Student: The target is the small ribosomal subunit protein uS4 from TACK group archaea. Where does this 66-residue minibinder sit on it?

Target: MGDPKRPRKKYETPFKPWDKALLEEELRLVGKYGLRNKRELRRFTAELKRIRDLARKSFGMPEEERNRVISQLVSKLYKMGVIDNPNATADDILKLTVEDLLKRRLQTIVYEKGLAKTIHQARQLIVHGHIVIGDRVVDRPNKIVYRDEEDLVRINPRSPLSNPDHPIWEWRREQAQAGAQAQEGVSQAE

Starting binder: HEEEDDDIRYTEEELMEILRVDSPEELQEVLELIKEFLEDNGLYNPSDKEFLYYVRKFVKGHEENQ

Tutor: Its helices 3 and 4 lie against a largely helical site, where the target's hydrophobic L23, L27 and V30 are bordered by charged residues such as E24, R28, K32, R36 and K38. Every structure and outcome we discuss is a computed prediction, not a laboratory measurement.

Student: The starting design is our baseline. What happens with E39->D in binder helix 3, where the glutamate has no stable target contact?

Tutor: Predicted binding is essentially unchanged, so the baseline stays. The aspartate finds no partner either, which probably explains why shortening the side chain matters little.

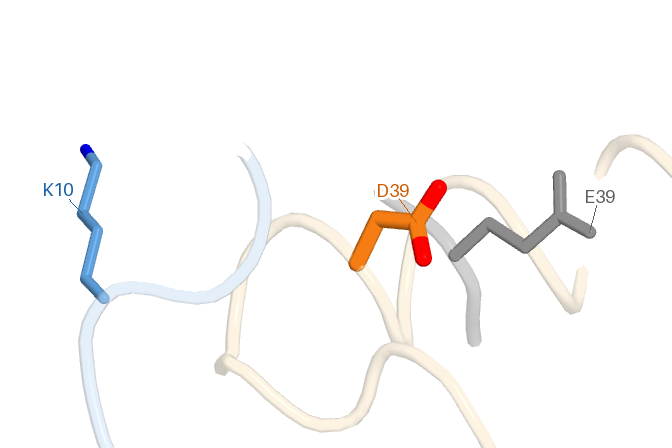
E39->D near target K10, with the old side chain gray, the new one orange and the target blue. In every panel, a dashed line is a polar contact in that particular model; the description keeps to bonds found in a majority of the models.

Student: In helix 4, binder G61 grazes target R28, G31 and K32. What about G61->E?

Tutor: It underperforms in silico and is dropped. No reliable pose emerges, but glutamate may need more room than this spot offers, despite the positive charges nearby.

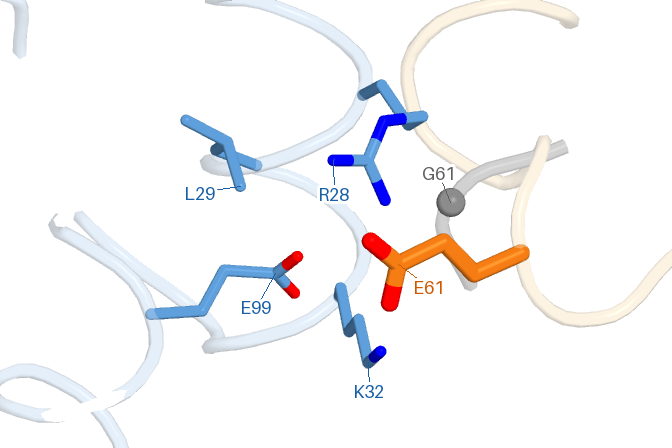
G61->E overlaid on the baseline pose, with target R28, K32 and E99.

Student: Binder D40 in helix 3 lightly touches target K38. How does D40->K fare?

Tutor: It is a far poorer predicted binder and cannot be placed with confidence. Reversing the charge puts lysine near lysine, so repulsion is a likely cause.

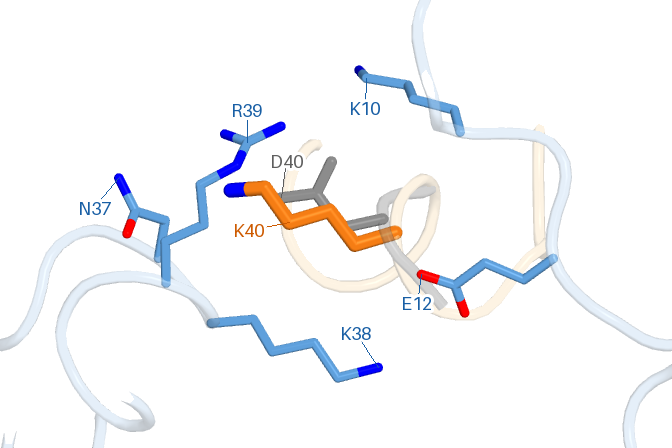
D40->K overlaid on the baseline pose, with target K10, K38 and R39.

Student: Binder Y53 in helix 4 rests against target K20 and E24, hydrogen bonding to the latter. What does Y53->P do?

Tutor: It is computed to be about neutral and is not kept. Proline gives up those contacts and can disturb a helix, but others appear, including a salt bridge from binder D40 to target R42 and packing of binder Y54 against target K20. These may offset the loss.

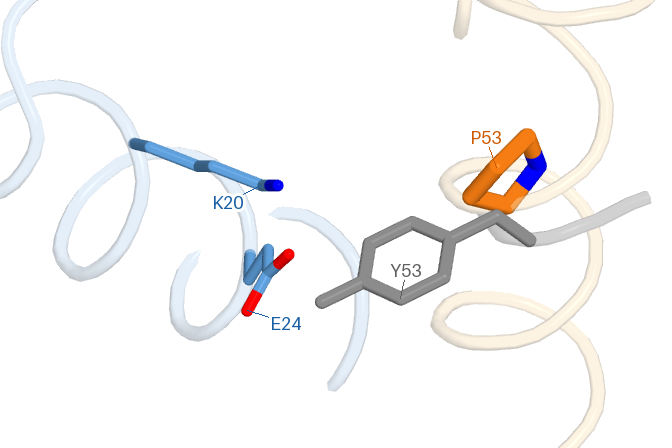
Y53->P with target K20 and E24.

Student: And L33->F in binder helix 3, where the leucine leans on target R36?

Tutor: The prediction is level with the baseline, so leucine stays. Phenylalanine spreads across target V30, L35, R36, N37 and K38. There seems to be room for a ring, but touching more residues need not bring an advantage.

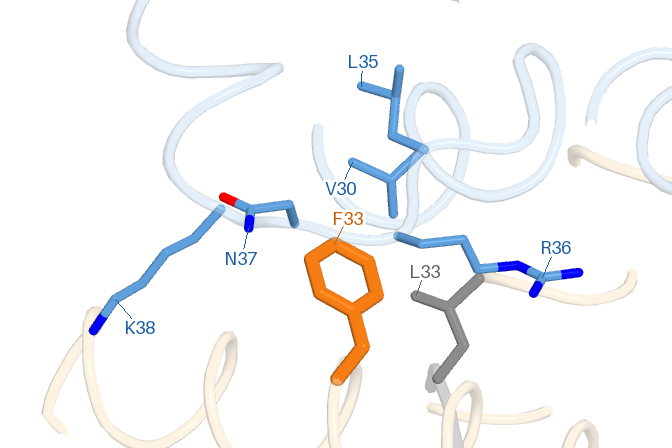
L33->F with target V30, L35, R36, N37 and K38.

Student: This round combines D22->N, F37->R and E39->Q. Binder D22, in a loop, and E39 have no lasting contacts, while F37 in helix 3 lies against target L23, E26, L27, V30, N37 and K38. What is the result?

Tutor: The combination is computed to be unfavorable, with no dependable pose. I suspect F37->R, which brings a charge onto a largely hydrophobic patch, though this round cannot separate the mutations.

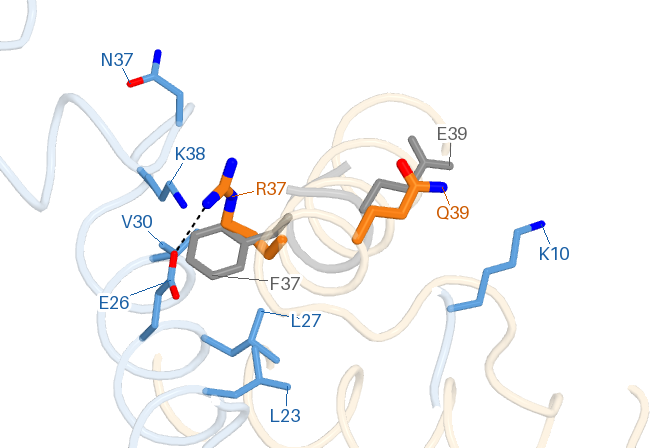
F37->R and E39->Q with target L23, E26, L27, V30 and K38.

Student: Back at binder G61, which skims target R28, G31 and K32, how does G61->I compare?

Tutor: It is a poorer predicted binder than the baseline, and its placement is uncertain. Since both a charged and a hydrophobic replacement fall short, the likely issue is size, or a backbone shape that glycine allows.

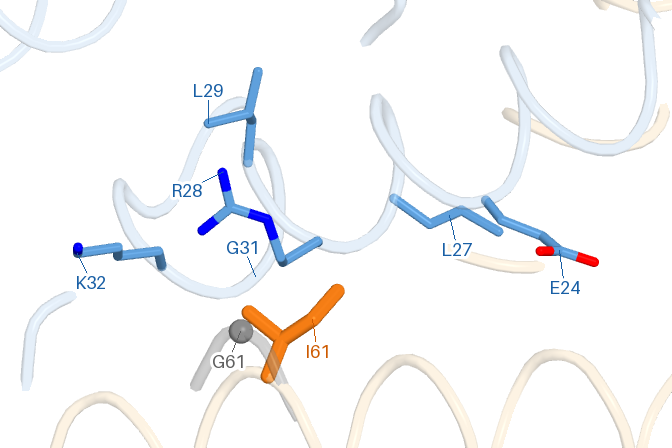
G61->I overlaid on the baseline pose, with target L27, R28, G31 and K32.

Student: What about L33->W, G61->D and H62->L together? Binder L33 meets target R36, binder G61 sits by target G31, and binder H62 in helix 4 hydrogen bonds to the backbone of that G31.

Tutor: This variant underperforms badly in silico and has no trustworthy pose. Aspartate may crowd position 61, leucine cannot make histidine's side-chain hydrogen bond, and tryptophan may be too large. Any of these could contribute.

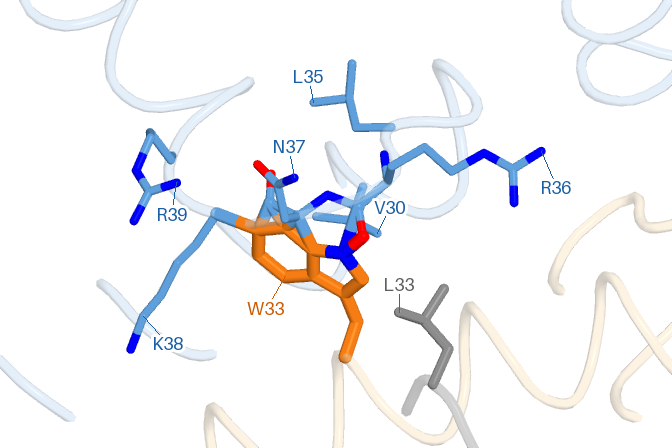
L33->W with target V30, L35, R36, N37 and K38.

Student: Binder R20, in a loop, just brushes target T118. What comes of R20->G?

Tutor: It outperforms the starting design in silico and becomes the baseline. Glycine makes no steady contact in this model, so the contacts do not explain the gain. Perhaps it relaxes the loop, or removes a positive charge near a target rich in them.

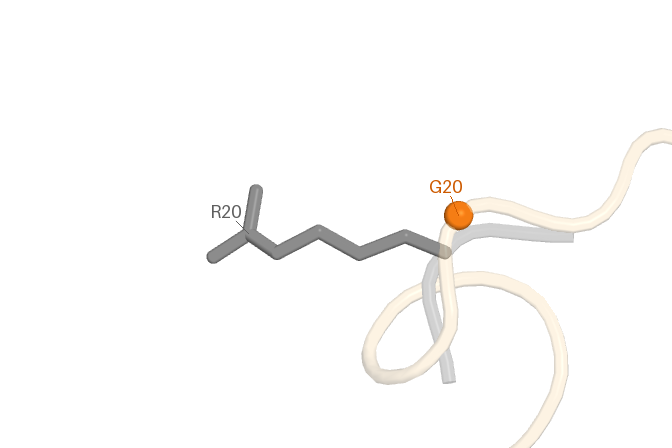
R20->G with the earlier binder overlaid on the new pose and no target residue close enough to draw.

Student: In that baseline, binder N41 in helix 3 touches target L23. How does N41->Y do?

Tutor: It is a much better predicted binder and is carried forward alongside R20->G. Tyrosine lies against target D19, L22, L23 and E26 and hydrogen bonds to that glutamate. Its ring probably covers hydrophobic surface beyond asparagine's reach, while its hydroxyl suits the polar edge. Elsewhere, binder V21 now meets target H120, and binder E26 meets target R36.

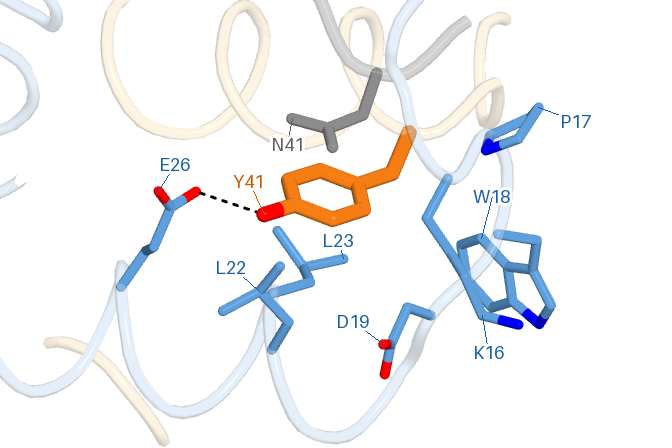
N41->Y with target D19, L22, L23 and E26.

Student: Binder L19 in helix 2 makes glancing contact with target T118 and H120. What about L19->F?

Tutor: The mutation is computed to be unfavorable, so leucine remains. The ring only grazes target H120, and binder E26 loses its packing and salt bridge with target R36. The added bulk may unsettle this edge of the interface.

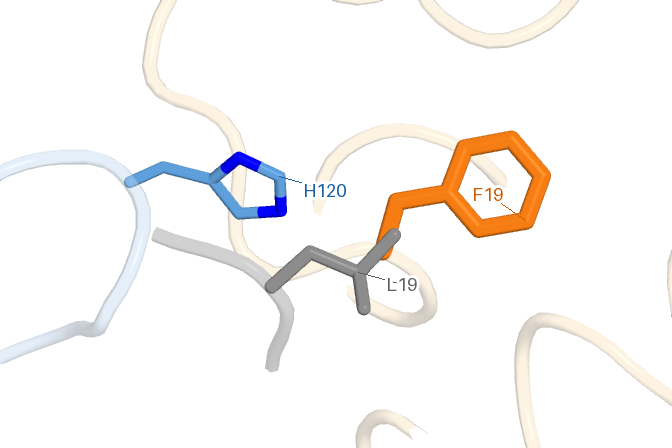
L19->F with target H120.

Student: Next come E36->Y, F37->V and L43->F together. Binder E36 in helix 3 touches target K38, binder F37 now contacts target E26, L27, V30, K38 and L41, and binder L43, in a loop, has no regular partner. How do they fare?

Tutor: They underperform by a wide margin in silico and are set aside. The tyrosine reaches target K38, L41 and R42, and the new phenylalanine finds target F15, but valine keeps only target E26 and L27. The binder also shifts, and its E26 loses the salt bridge to target R36. That rearrangement may outweigh the new contacts, though no single mutation can be blamed.

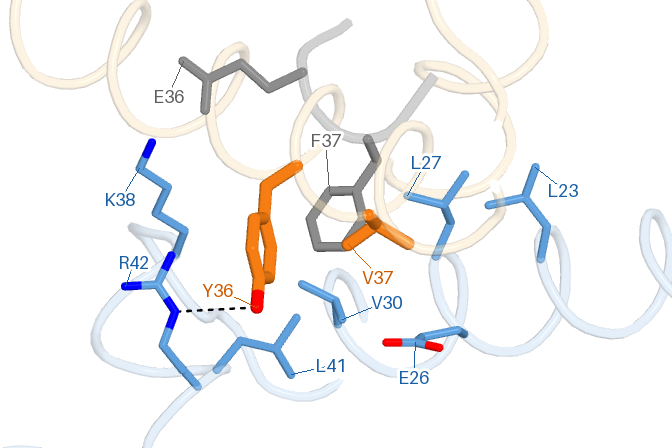
F37->V and E36->Y with target E26, L27, V30, K38, L41 and R42.

Student: What of F37->I, F58->A and H62->A? Binder F37 has those same contacts, binder F58 in helix 4 covers target V30 and G31, and binder H62 now only skims target G31, K32, I119 and H120.

Tutor: The set is computed to be favorable, and all three join the baseline. Isoleucine rests on target L27, binder A58 makes only faint contact, and binder A62 sits against target G31. Binder L33 also gains target L35 and K38. Smaller side chains may let the helices settle more comfortably, but the credit belongs to the group.

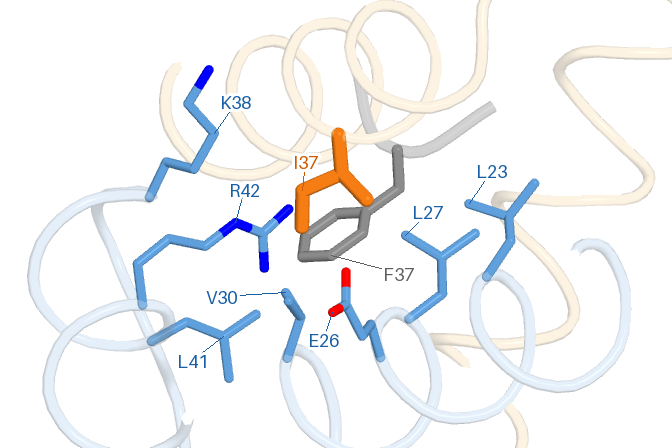
F37->I with target L23, E26, L27, V30 and K38.

Student: Binder L38 in helix 3 presses against target L23. What does L38->R do to this baseline?

Tutor: Predicted binding is far poorer, and no convincing pose is found. Arginine probably forces a charge into a hydrophobic contact, where it would shed water without gaining a partner.

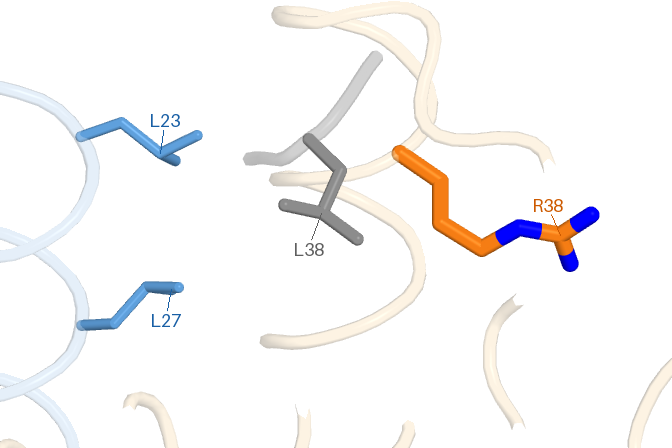
L38->R overlaid on the baseline pose, with target L23 and L27.

Student: Binder E64 in helix 4 forms salt bridges with target R28 and K32, while lying near the like charge of target E99. What about E64->W?

Tutor: It is computed to be strongly unfavorable. Tryptophan keeps contact with target K32 but cannot form salt bridges. Those apparently matter more than any repulsion relieved near target E99.

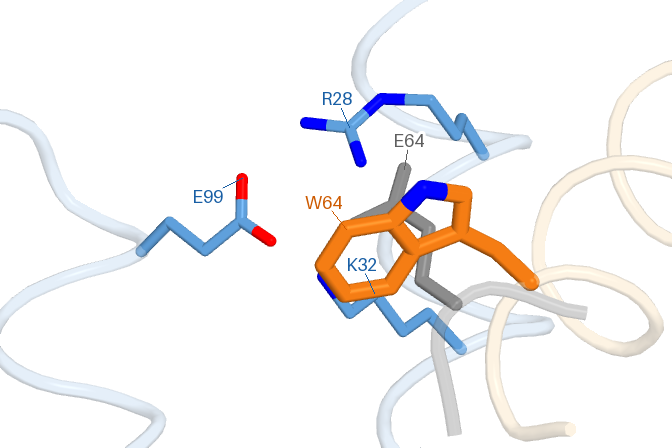
E64->W with target R28, K32 and E99.

Student: The binder's own E26, in helix 3, makes a salt bridge with target R36 and a hydrogen bond to target Q124. How does E26->F compare?

Tutor: In silico it greatly underperforms the baseline. The ring lies against target H120 instead, and both polar interactions vanish. Binder G20 also loses a backbone hydrogen bond to target T118, and binder V21 leaves target H120, suggesting that the glutamate helps position this whole region.

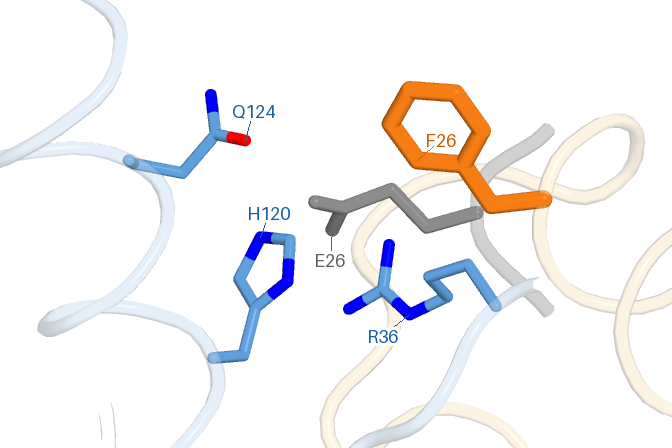
E26->F with target R36, H120 and Q124.

Student: Which design ranks highest overall?

Tutor: The one carrying R20->G, F37->I, N41->Y, F58->A and H62->A. It is a far better predicted binder than the start, with a confidently modelled interface.

Its sequence: HEEEDDDIRYTEEELMEILGVDSPEELQEVLELIKEILEDYGLYNPSDKEFLYYVRKAVKGAEENQ

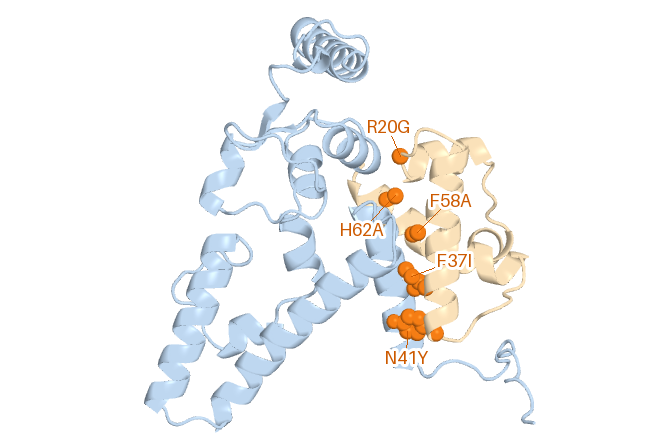
The whole final complex, with the target pale blue, the binder pale orange and side chains that differ from the start as orange spheres.

Student: So what does this target want from a binder?

Tutor: The predictions favor a hydrophobic center, with binder I34, I37, L38 and Y54 covering target L23 and L27, and leucine or phenylalanine at binder position 33. Tyrosine at 41 gives the clearest single gain, combining packing with a hydrogen bond to target E26.

Around that center, they favor acidic side chains facing the target's basic ones: binder E26 with target R36, binder D40 with target K38 and R42, and binder E64 with target R28 and K32. They also favor small residues elsewhere on the binder: glycine at 20 and 61, and alanine at 58 and 62 when accompanied by isoleucine at 37.

They argue against arginine in the hydrophobic center, larger side chains at binder positions 19 and 61, and trading those acidic residues for aromatic or positive ones.